Researcher: The target is a protein phosphatase 2C domain-containing protein from Bacillales: MLKDVIRNQFAKTIKESFERIRELILTTLNSPAFKEACQTIEGETACLFVVRRGKFLWWFSIGDCALYLFHPELSALNEYQQNHRSFYEWVGRVNTFDLPVPCYSEGRKELRKGKNHLLLTTDGLIECPNTDFGNPKEICKPFESYSNDDSVRNLLEEIKEKNVRDSTTIISWFVHIEPAATLPSDANG

The starting design is a 63-residue minibinder: MRRRYLAYMAQYGSGGRRRSVAAEAENPEERPVFRLFEEIADRLAESADDLDVALLVVFSERR

This is the structural model for those sequences.
């Protein structure tokens, strides 16, 4: 009885952590302070928020920023981009939370064992003229040979010579997940 | 269409906050609204072990 309650609380705590994060984001975006701050913005605003805790990934997006996840098991399924991009939903002066039915997307994923590569980016990379970066395989290719920082730098340098739009942002990092979450020495899972 | 960006990345573990992101933000936006997004990330850090938080915010100028 008491042992079952303790086990259930542990499972709830992990799930509730993402629910609390989600509630914080939604509460902030719906707050009078945020909406007042947005009144000074004359254009459309997009956001992509990504949280990883342990092997668990959660994202929240409004607009057209892209989240990529590179892992051999996903690429075998031709899966790269994780979030659904929207070109009609915003949070700036035109704010989806002022509509009768707010539109945003979110998702969750358990990261697979081994090396996971997370990359957030914008149209400047994906739609850069005279490049193959519309293909996610070409985006992650430098990271096979160069460090994370050098790879981001190389991508940005190539874009600078070819992109008339001048603005691109890349956030890139790796997460390593142990082959068995409850690896062995004295743990019996 | 010209875009402005805010990029935020924080990793939390034993030892504190670290920004480990290579980013290029031409015309970065420093308006108060971005501080509210950073507050979300900082509030998450209050419970941080083995936590990555990344935030990308983009302004698109309308025609």
């Amino acid at each position: 009885m008491l042992k079952d309650v303790i086990r259930n609380q542990f499972a709830k705590t992990i799930k509730e952590s993402f629910e609390r994060i989600r509630e914080l984001i939604l509460t902030t975006l719906n707050s009078p302070a945020f909406k007042e701050a947005c009144q000074t913005i004359e254009g459309e605003t997009a956001c992509l928020f990504v949280v990883r805790r342990g092997k668990f990934l959660w994202w929240f997006s409004i607009g057209d920023c892209a989240l990529y996840l590179f892992h051999p098991e996903l690429s075998a399924l031709n899966e790269y981009q994780q979030n659904h991009r929207s070109f009609y939903e915003w949070v700036g002066r035109v704010n989806t939370f002022d509509l009768p039915v707010p539109c945003y997307s979110e998702g969750r994923k358990e990261l697979r064992k081994g090396k996971n590569h997370l990359l957030l980016t914008t149209d400047g990379l994906i739609e850069c003229p005279n490049t193959d970066f519309g293909n996610p395989k070409e985006i992650c290719k430098p990271f096979e040979s160069y460090s994370n920082d050098d790879s981001v730098r190389n991508l940005l340098e190539e874009i600078k010579e070819k992109n008339v739009r001048d603005s691109t942002t890349i956030i890139s990092w790796f997460v390593h997940i142990e082959p068995a979450a409850t690896l062995p020495s004295d743990a019996n899972g | 269409m010209r875009r402005r960006y805010l990029a935020y990345m924080a990793q939390y573990g034993s030892g504190g906050r670290r920004r480990s992101v290579a980013a290029e933000a031409e015309n970065p936006e420093e308006r108060p609204v971005f501080r509210l997004f950073e507050e979300i990330a900082d509030r998450l850090a209050e419970s941080a072990d083995d936590l990555d938080v990344a935030l990308l915010v983009v302004f698109s100028e309308r025609r």

Where does it sit?

Modeller: Its third strand pairs with the target's backbone from E44 to R52. Its helix lies against target I21, L24 and F34, and its first strand reaches target T169, I171 and W173. Structures and outcomes alike are computed, not measured, with each effect drawn from comparing predicted interfaces.

Researcher: The first candidate is P32R+S60R. Binder P32, in the helix, has no steady contact, while S60 pairs backbones with target E44. Is this variant worse at binding than the start?

Modeller: No, it's predicted to be better, and becomes the baseline for further mutations. R32 hydrogen-bonds to target T40. R60 keeps the pairing, meets target W90 and takes over binder R3's salt bridge to target D64. A positive charge plausibly suits that acidic spot, but neither mutation is isolated.

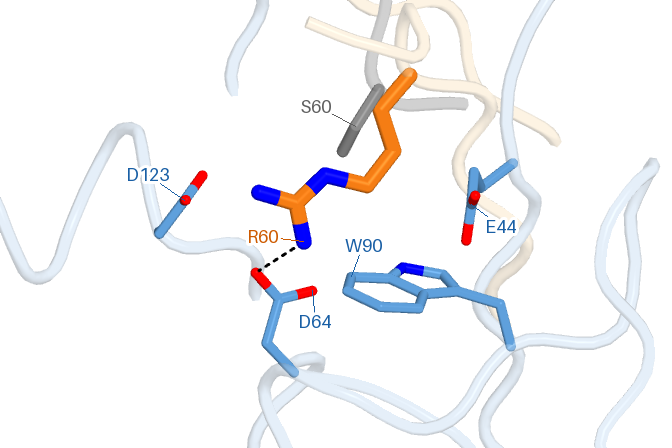
S60R is shown with the old side chain gray, the new one orange, and target E44, D64, W90 and D123 blue. In every panel, a dashed line is a polar contact in that particular model; a bond that most other predictions lack is treated as absent in the text.

Researcher: Binder M9 touches target W173, as does D52, which also forms backbone bonds and a salt bridge with target R52. Is M9L+D52Q expected to enhance or reduce affinity?

Modeller: Expected to do neither, so the baseline stays. L9 touches target I171 instead. Q52 keeps the backbone pairing and hydrogen-bonds to target R52 and W173, suggesting the charge is dispensable.

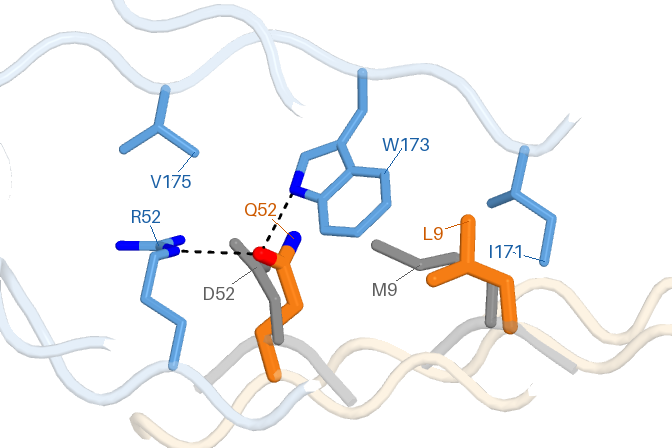
M9L+D52Q is shown with target R52, I171, W173 and V175.

Researcher: Binder V53, in the third strand, only grazes target V50. Would V53I hurt how the binder sticks?

Modeller: No, the prediction is no real effect, and it isn't kept. Isoleucine makes the same glancing contact, so its extra carbon probably adds little packing.

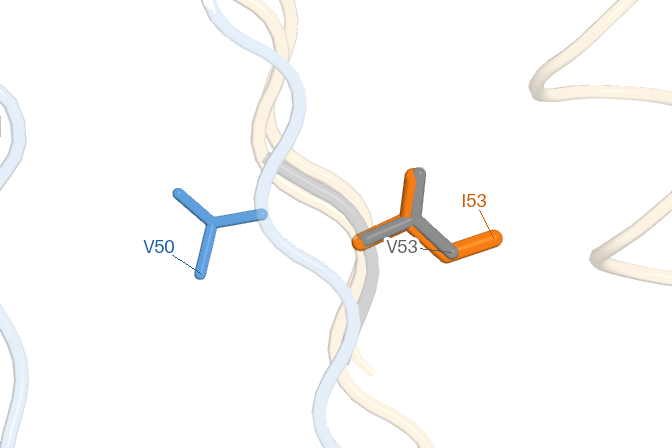
V53I is shown beside target V50.

Researcher: Binder R2 brushes target R165 and S167, while D52 holds target R52 and W173. Can you tell me whether R2K+D52F damages the interface?

Modeller: Binding is predicted to hold, and the baseline stands. K2 brushes only R165. F52 loses the salt bridge and side-chain hydrogen bond but retains backbone pairing and contact with W173. A new bridge from binder D50 to target R53 may compensate.

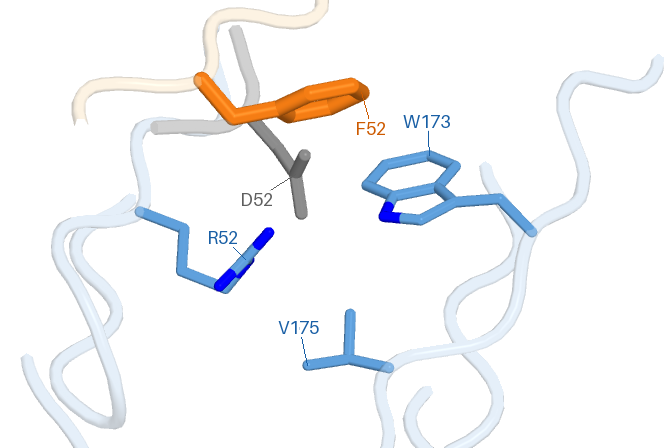
D52F appears with target R52, W173 and V175.

Researcher: Binder E29, early in the helix, rests against target T40. Does E29L bind worse than the baseline?

Modeller: No, they're comparable in the predictions, so E29 stays. The pose shifts and leucine reaches target F34, I41 and T45, while binder V33 leaves target A37 and C38. The gains and losses may cancel.

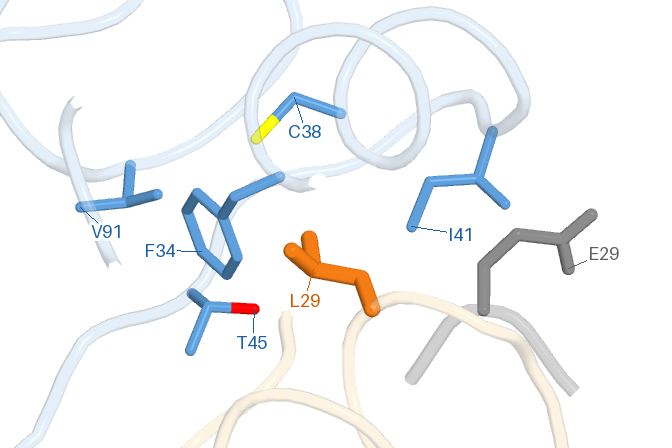
E29L is shown with target F34, I41 and T45, the old binder laid onto the new pose.

Researcher: Farther along the helix, binder L44 contacts target I21 and F49. Is L44Y expected to be affinity-enhancing or affinity-reducing?

Modeller: Expected to be enhancing, and it joins the baseline. Tyrosine lies against target S17, I21 and V51 and hydrogen-bonds to S17, while its backbone bonds to target R20. Its reach and hydroxyl probably suit this greasy patch with a polar rim.

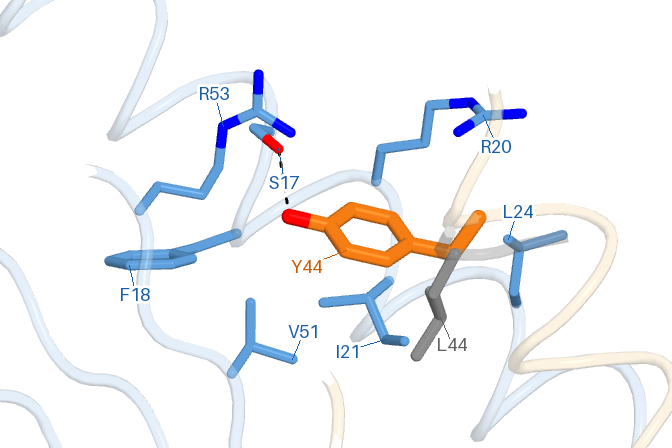
L44Y appears among target S17, R20, I21 and V51.

Researcher: Binder E46, also helical, has no lasting target contact. Would E46D hurt binding?

Modeller: No, no real effect is predicted, and E46 remains. Aspartate finds no steady partner either, so shortening this acid probably matters little.

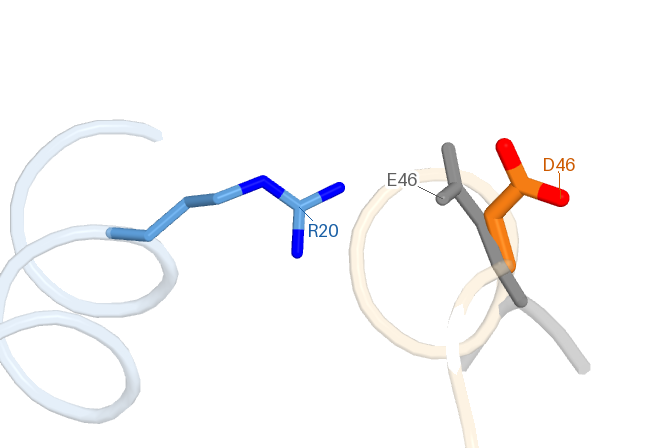
E46D is shown with target R20.

Researcher: Binder R32 now leans on target A37. Does R32I damage the interface?

Modeller: No, it's predicted to benefit binding, and is carried forward. I32 meets target F34 in a shifted pose, with binder L36 gaining target L24 and I25. Better hydrophobic packing along the helix seems to outweigh lost hydrogen bonds to target S167.

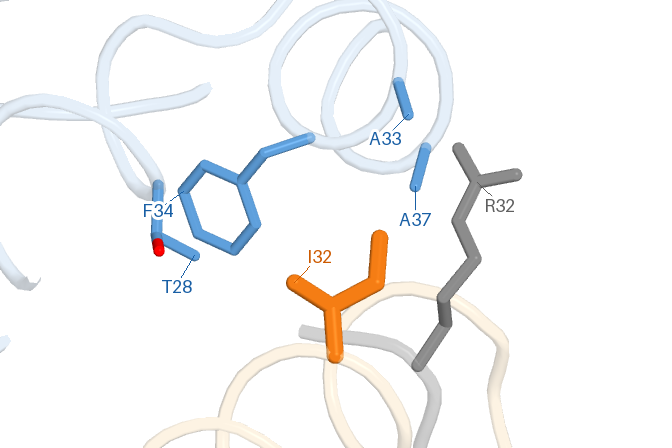
R32I is shown with target T28, F34 and A37, the old binder laid onto the new pose.

Researcher: Binder R3, in a loop, forms salt bridges with target D123 and D166 but sits near positively charged target R165. Binder D52 still bridges to target R52. Is R3S+D52S worse at binding than the baseline?

Modeller: No, they're modelled as comparable, and neither mutation is kept. S3 has no steady contact, while S52 retains its backbone pairing and hydrogen bond to target W173. Relief from repulsion, and binder D50 bridging to R52, may offset the missing salt bridges.

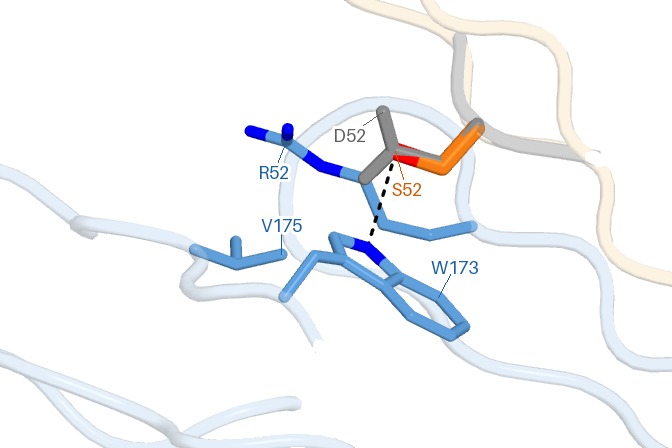
D52S appears beside target R52, W173 and V175.

Researcher: Binder E39 touches target L24 from the helix. Should E39Q raise or lower affinity?

Modeller: Neither is expected, so the baseline stays. Glutamine touches L24 too, a contact that presumably needs no charge.

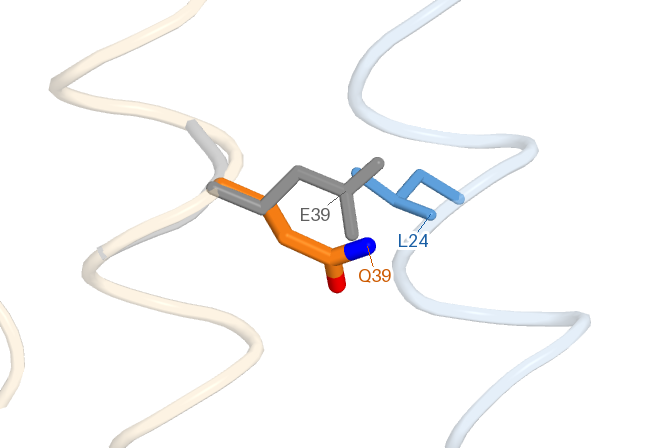
E39Q is shown beside target L24.

Researcher: Binder F59, in the third strand, lies against target F34 and I41. Would F59S hurt how the binder sticks?

Modeller: No, it's predicted to make little difference, and F59 stays. Serine only skims target E44 and T45. Binder E29 picks up F34, but the contacts don't fully explain why losing the ring is tolerated.

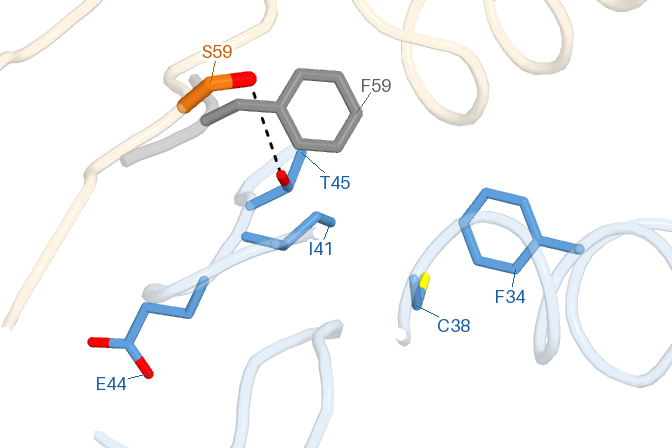
F59S appears with target F34, I41, E44 and T45.

Researcher: Binder Y5, in the first strand, contacts target T122, S167 and T169 and hydrogen-bonds to the S167 backbone. Can you tell me whether Y5F damages the interface?

Modeller: Predicted binding holds, and the baseline is unchanged. Phenylalanine keeps the packing without the hydrogen bond, suggesting the hydroxyl contributes little.

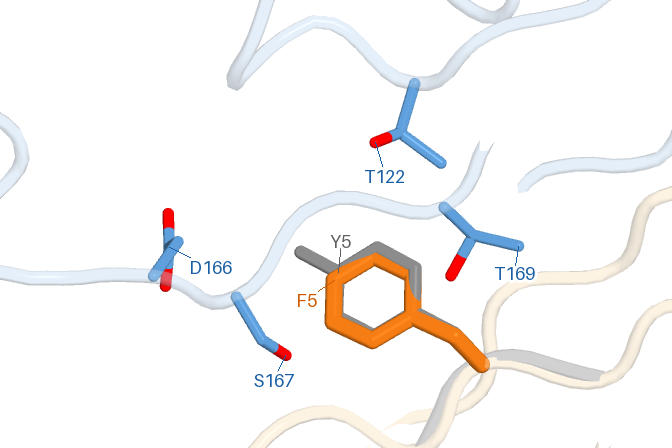
Y5F is shown with target T122, D166, S167 and T169.

Researcher: Y5V+I32K replaces that same tyrosine and the binder isoleucine touching target F34. Is this candidate worse at binding than the baseline?

Modeller: Yes, it's predicted to be worse, and is dropped. V5 keeps target T122 and T169 but loses S167. K32 scarcely reaches target A37, and binder L36 leaves target L24 and I25. Lost helix packing would fit the earlier advantage of isoleucine over arginine, though the smaller V5 may share responsibility.

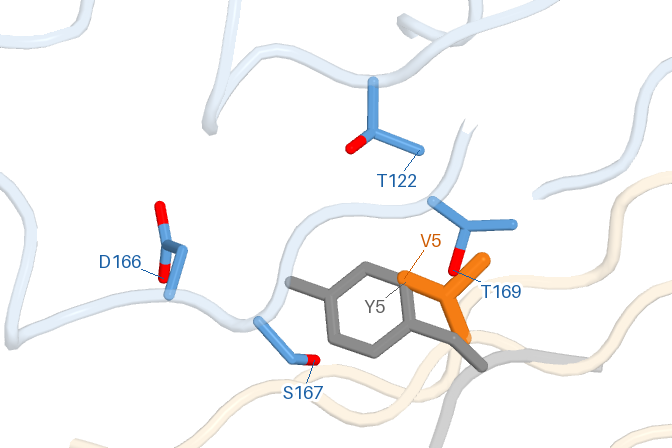
Y5V is shown with target T122, D166, S167 and T169.

Researcher: Binder R2 now has no steady partner, while L36 nestles against target L24, I25, T28 and F49. Is R2S+L36V expected to enhance or reduce affinity?

Modeller: Expected to do neither, so it isn't adopted. S2 is also unengaged. V36 loses I25 but keeps the others, apparently enough hydrophobic contact.

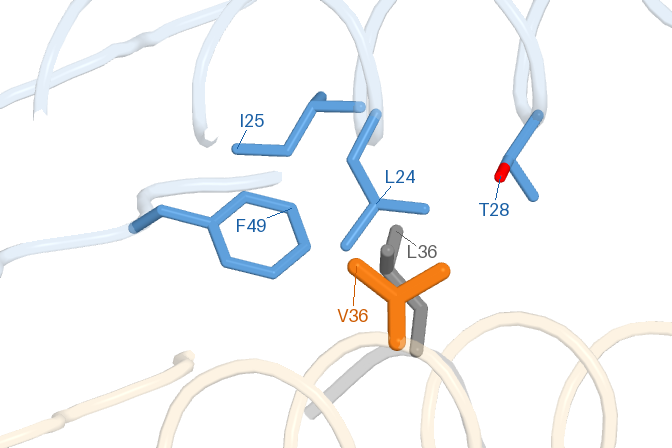
L36V appears among target L24, I25, T28 and F49.

Researcher: Binder R3 still bridges to target D123 and D166 near R165, and Y44 now touches target S17, I21 and R53. Would R3Q+Y44I hurt binding?

Modeller: No, it's actually predicted to help, and becomes the baseline. The pose shifts, and Q3 replaces binder Y5 against target T122 and S167, with a backbone hydrogen bond to S167. I44 fits against target I21, I25, F49 and V51. Fuller hydrophobic packing and less charge repulsion could both contribute, but their effects can't be separated.

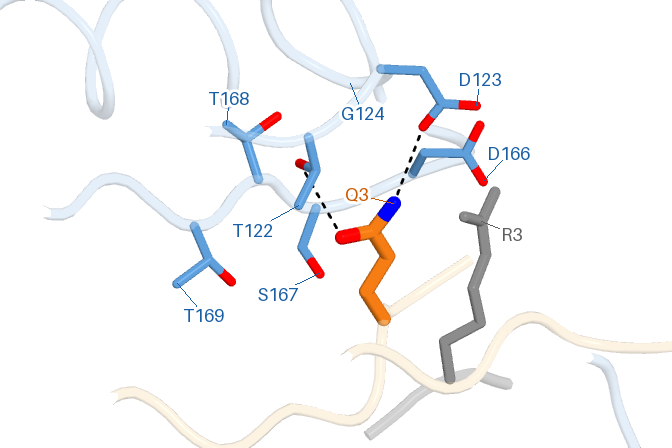
R3Q is shown with target T122, D123, D166 and S167.

Researcher: In this pose, binder L36 rests on target F34. Does L36I damage the interface?

Modeller: No, binding is expected to hold, and L36 stays. Isoleucine touches F34 too, probably serving equally well, although binder Q3 loses its backbone bond to target S167.

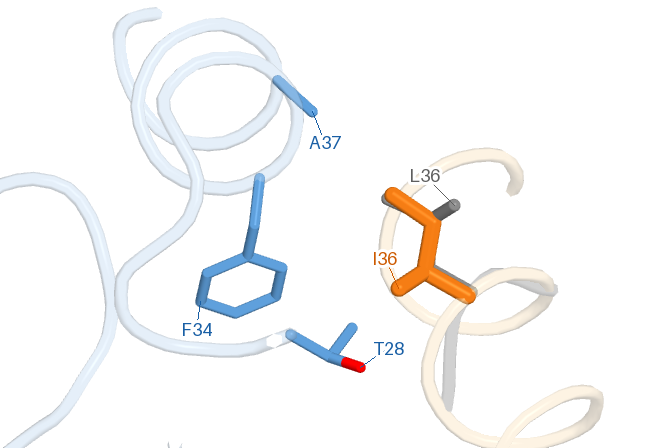
L36I appears with target T28, F34 and A37.

Researcher: Which design comes out best overall?

Modeller: The one carrying R3Q+P32I+L44I+S60R relative to the start. It is predicted to bind far better, with a confidently modelled interface: MRQRYLAYMAQYGSGGRRRSVAAEAENPEERIVFRLFEEIADRIAESADDLDVALLVVFRERR

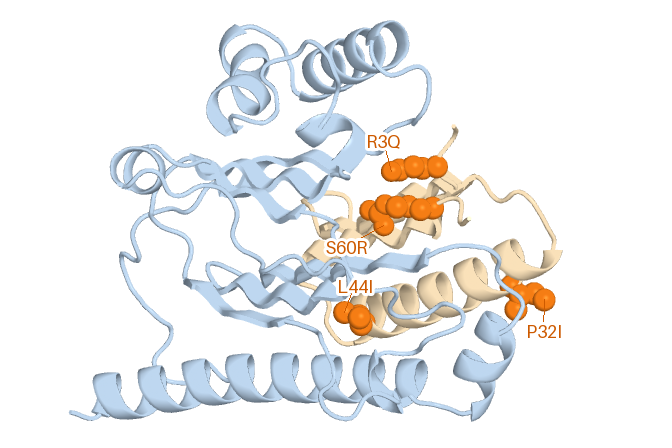
The final complex shows the target pale blue and the binder pale orange, with side chains that differ from the start as orange spheres.

Researcher: What does this target want from a binder?

Modeller: The predictions favor a paired strand beside a hydrophobic helix face. Binder positions 52, 54, 56, 58 and 60 supply the backbone pairing, while A54, L56, V58, F37 and I40 provide nonpolar packing, though no candidate varies those five side chains.

At binder position 32, isoleucine is favored over arginine, although it has no steady contact in the final pose. Position 44 suits a sizeable, largely hydrophobic side chain reaching target I21 and V51. The best design also has arginine at 60, facing target D64 and D123, and neutral glutamine at 3, though each arrives alongside another mutation.

Binder position 52 accepts varied side chains with its backbone pairing intact, and the mutations at 2, 9, 29, 36, 39, 46, 53 and 59 change little. Position 5 can spare its hydroxyl. What the predictions advise against is shrinking that aromatic residue while putting a positive charge at 32.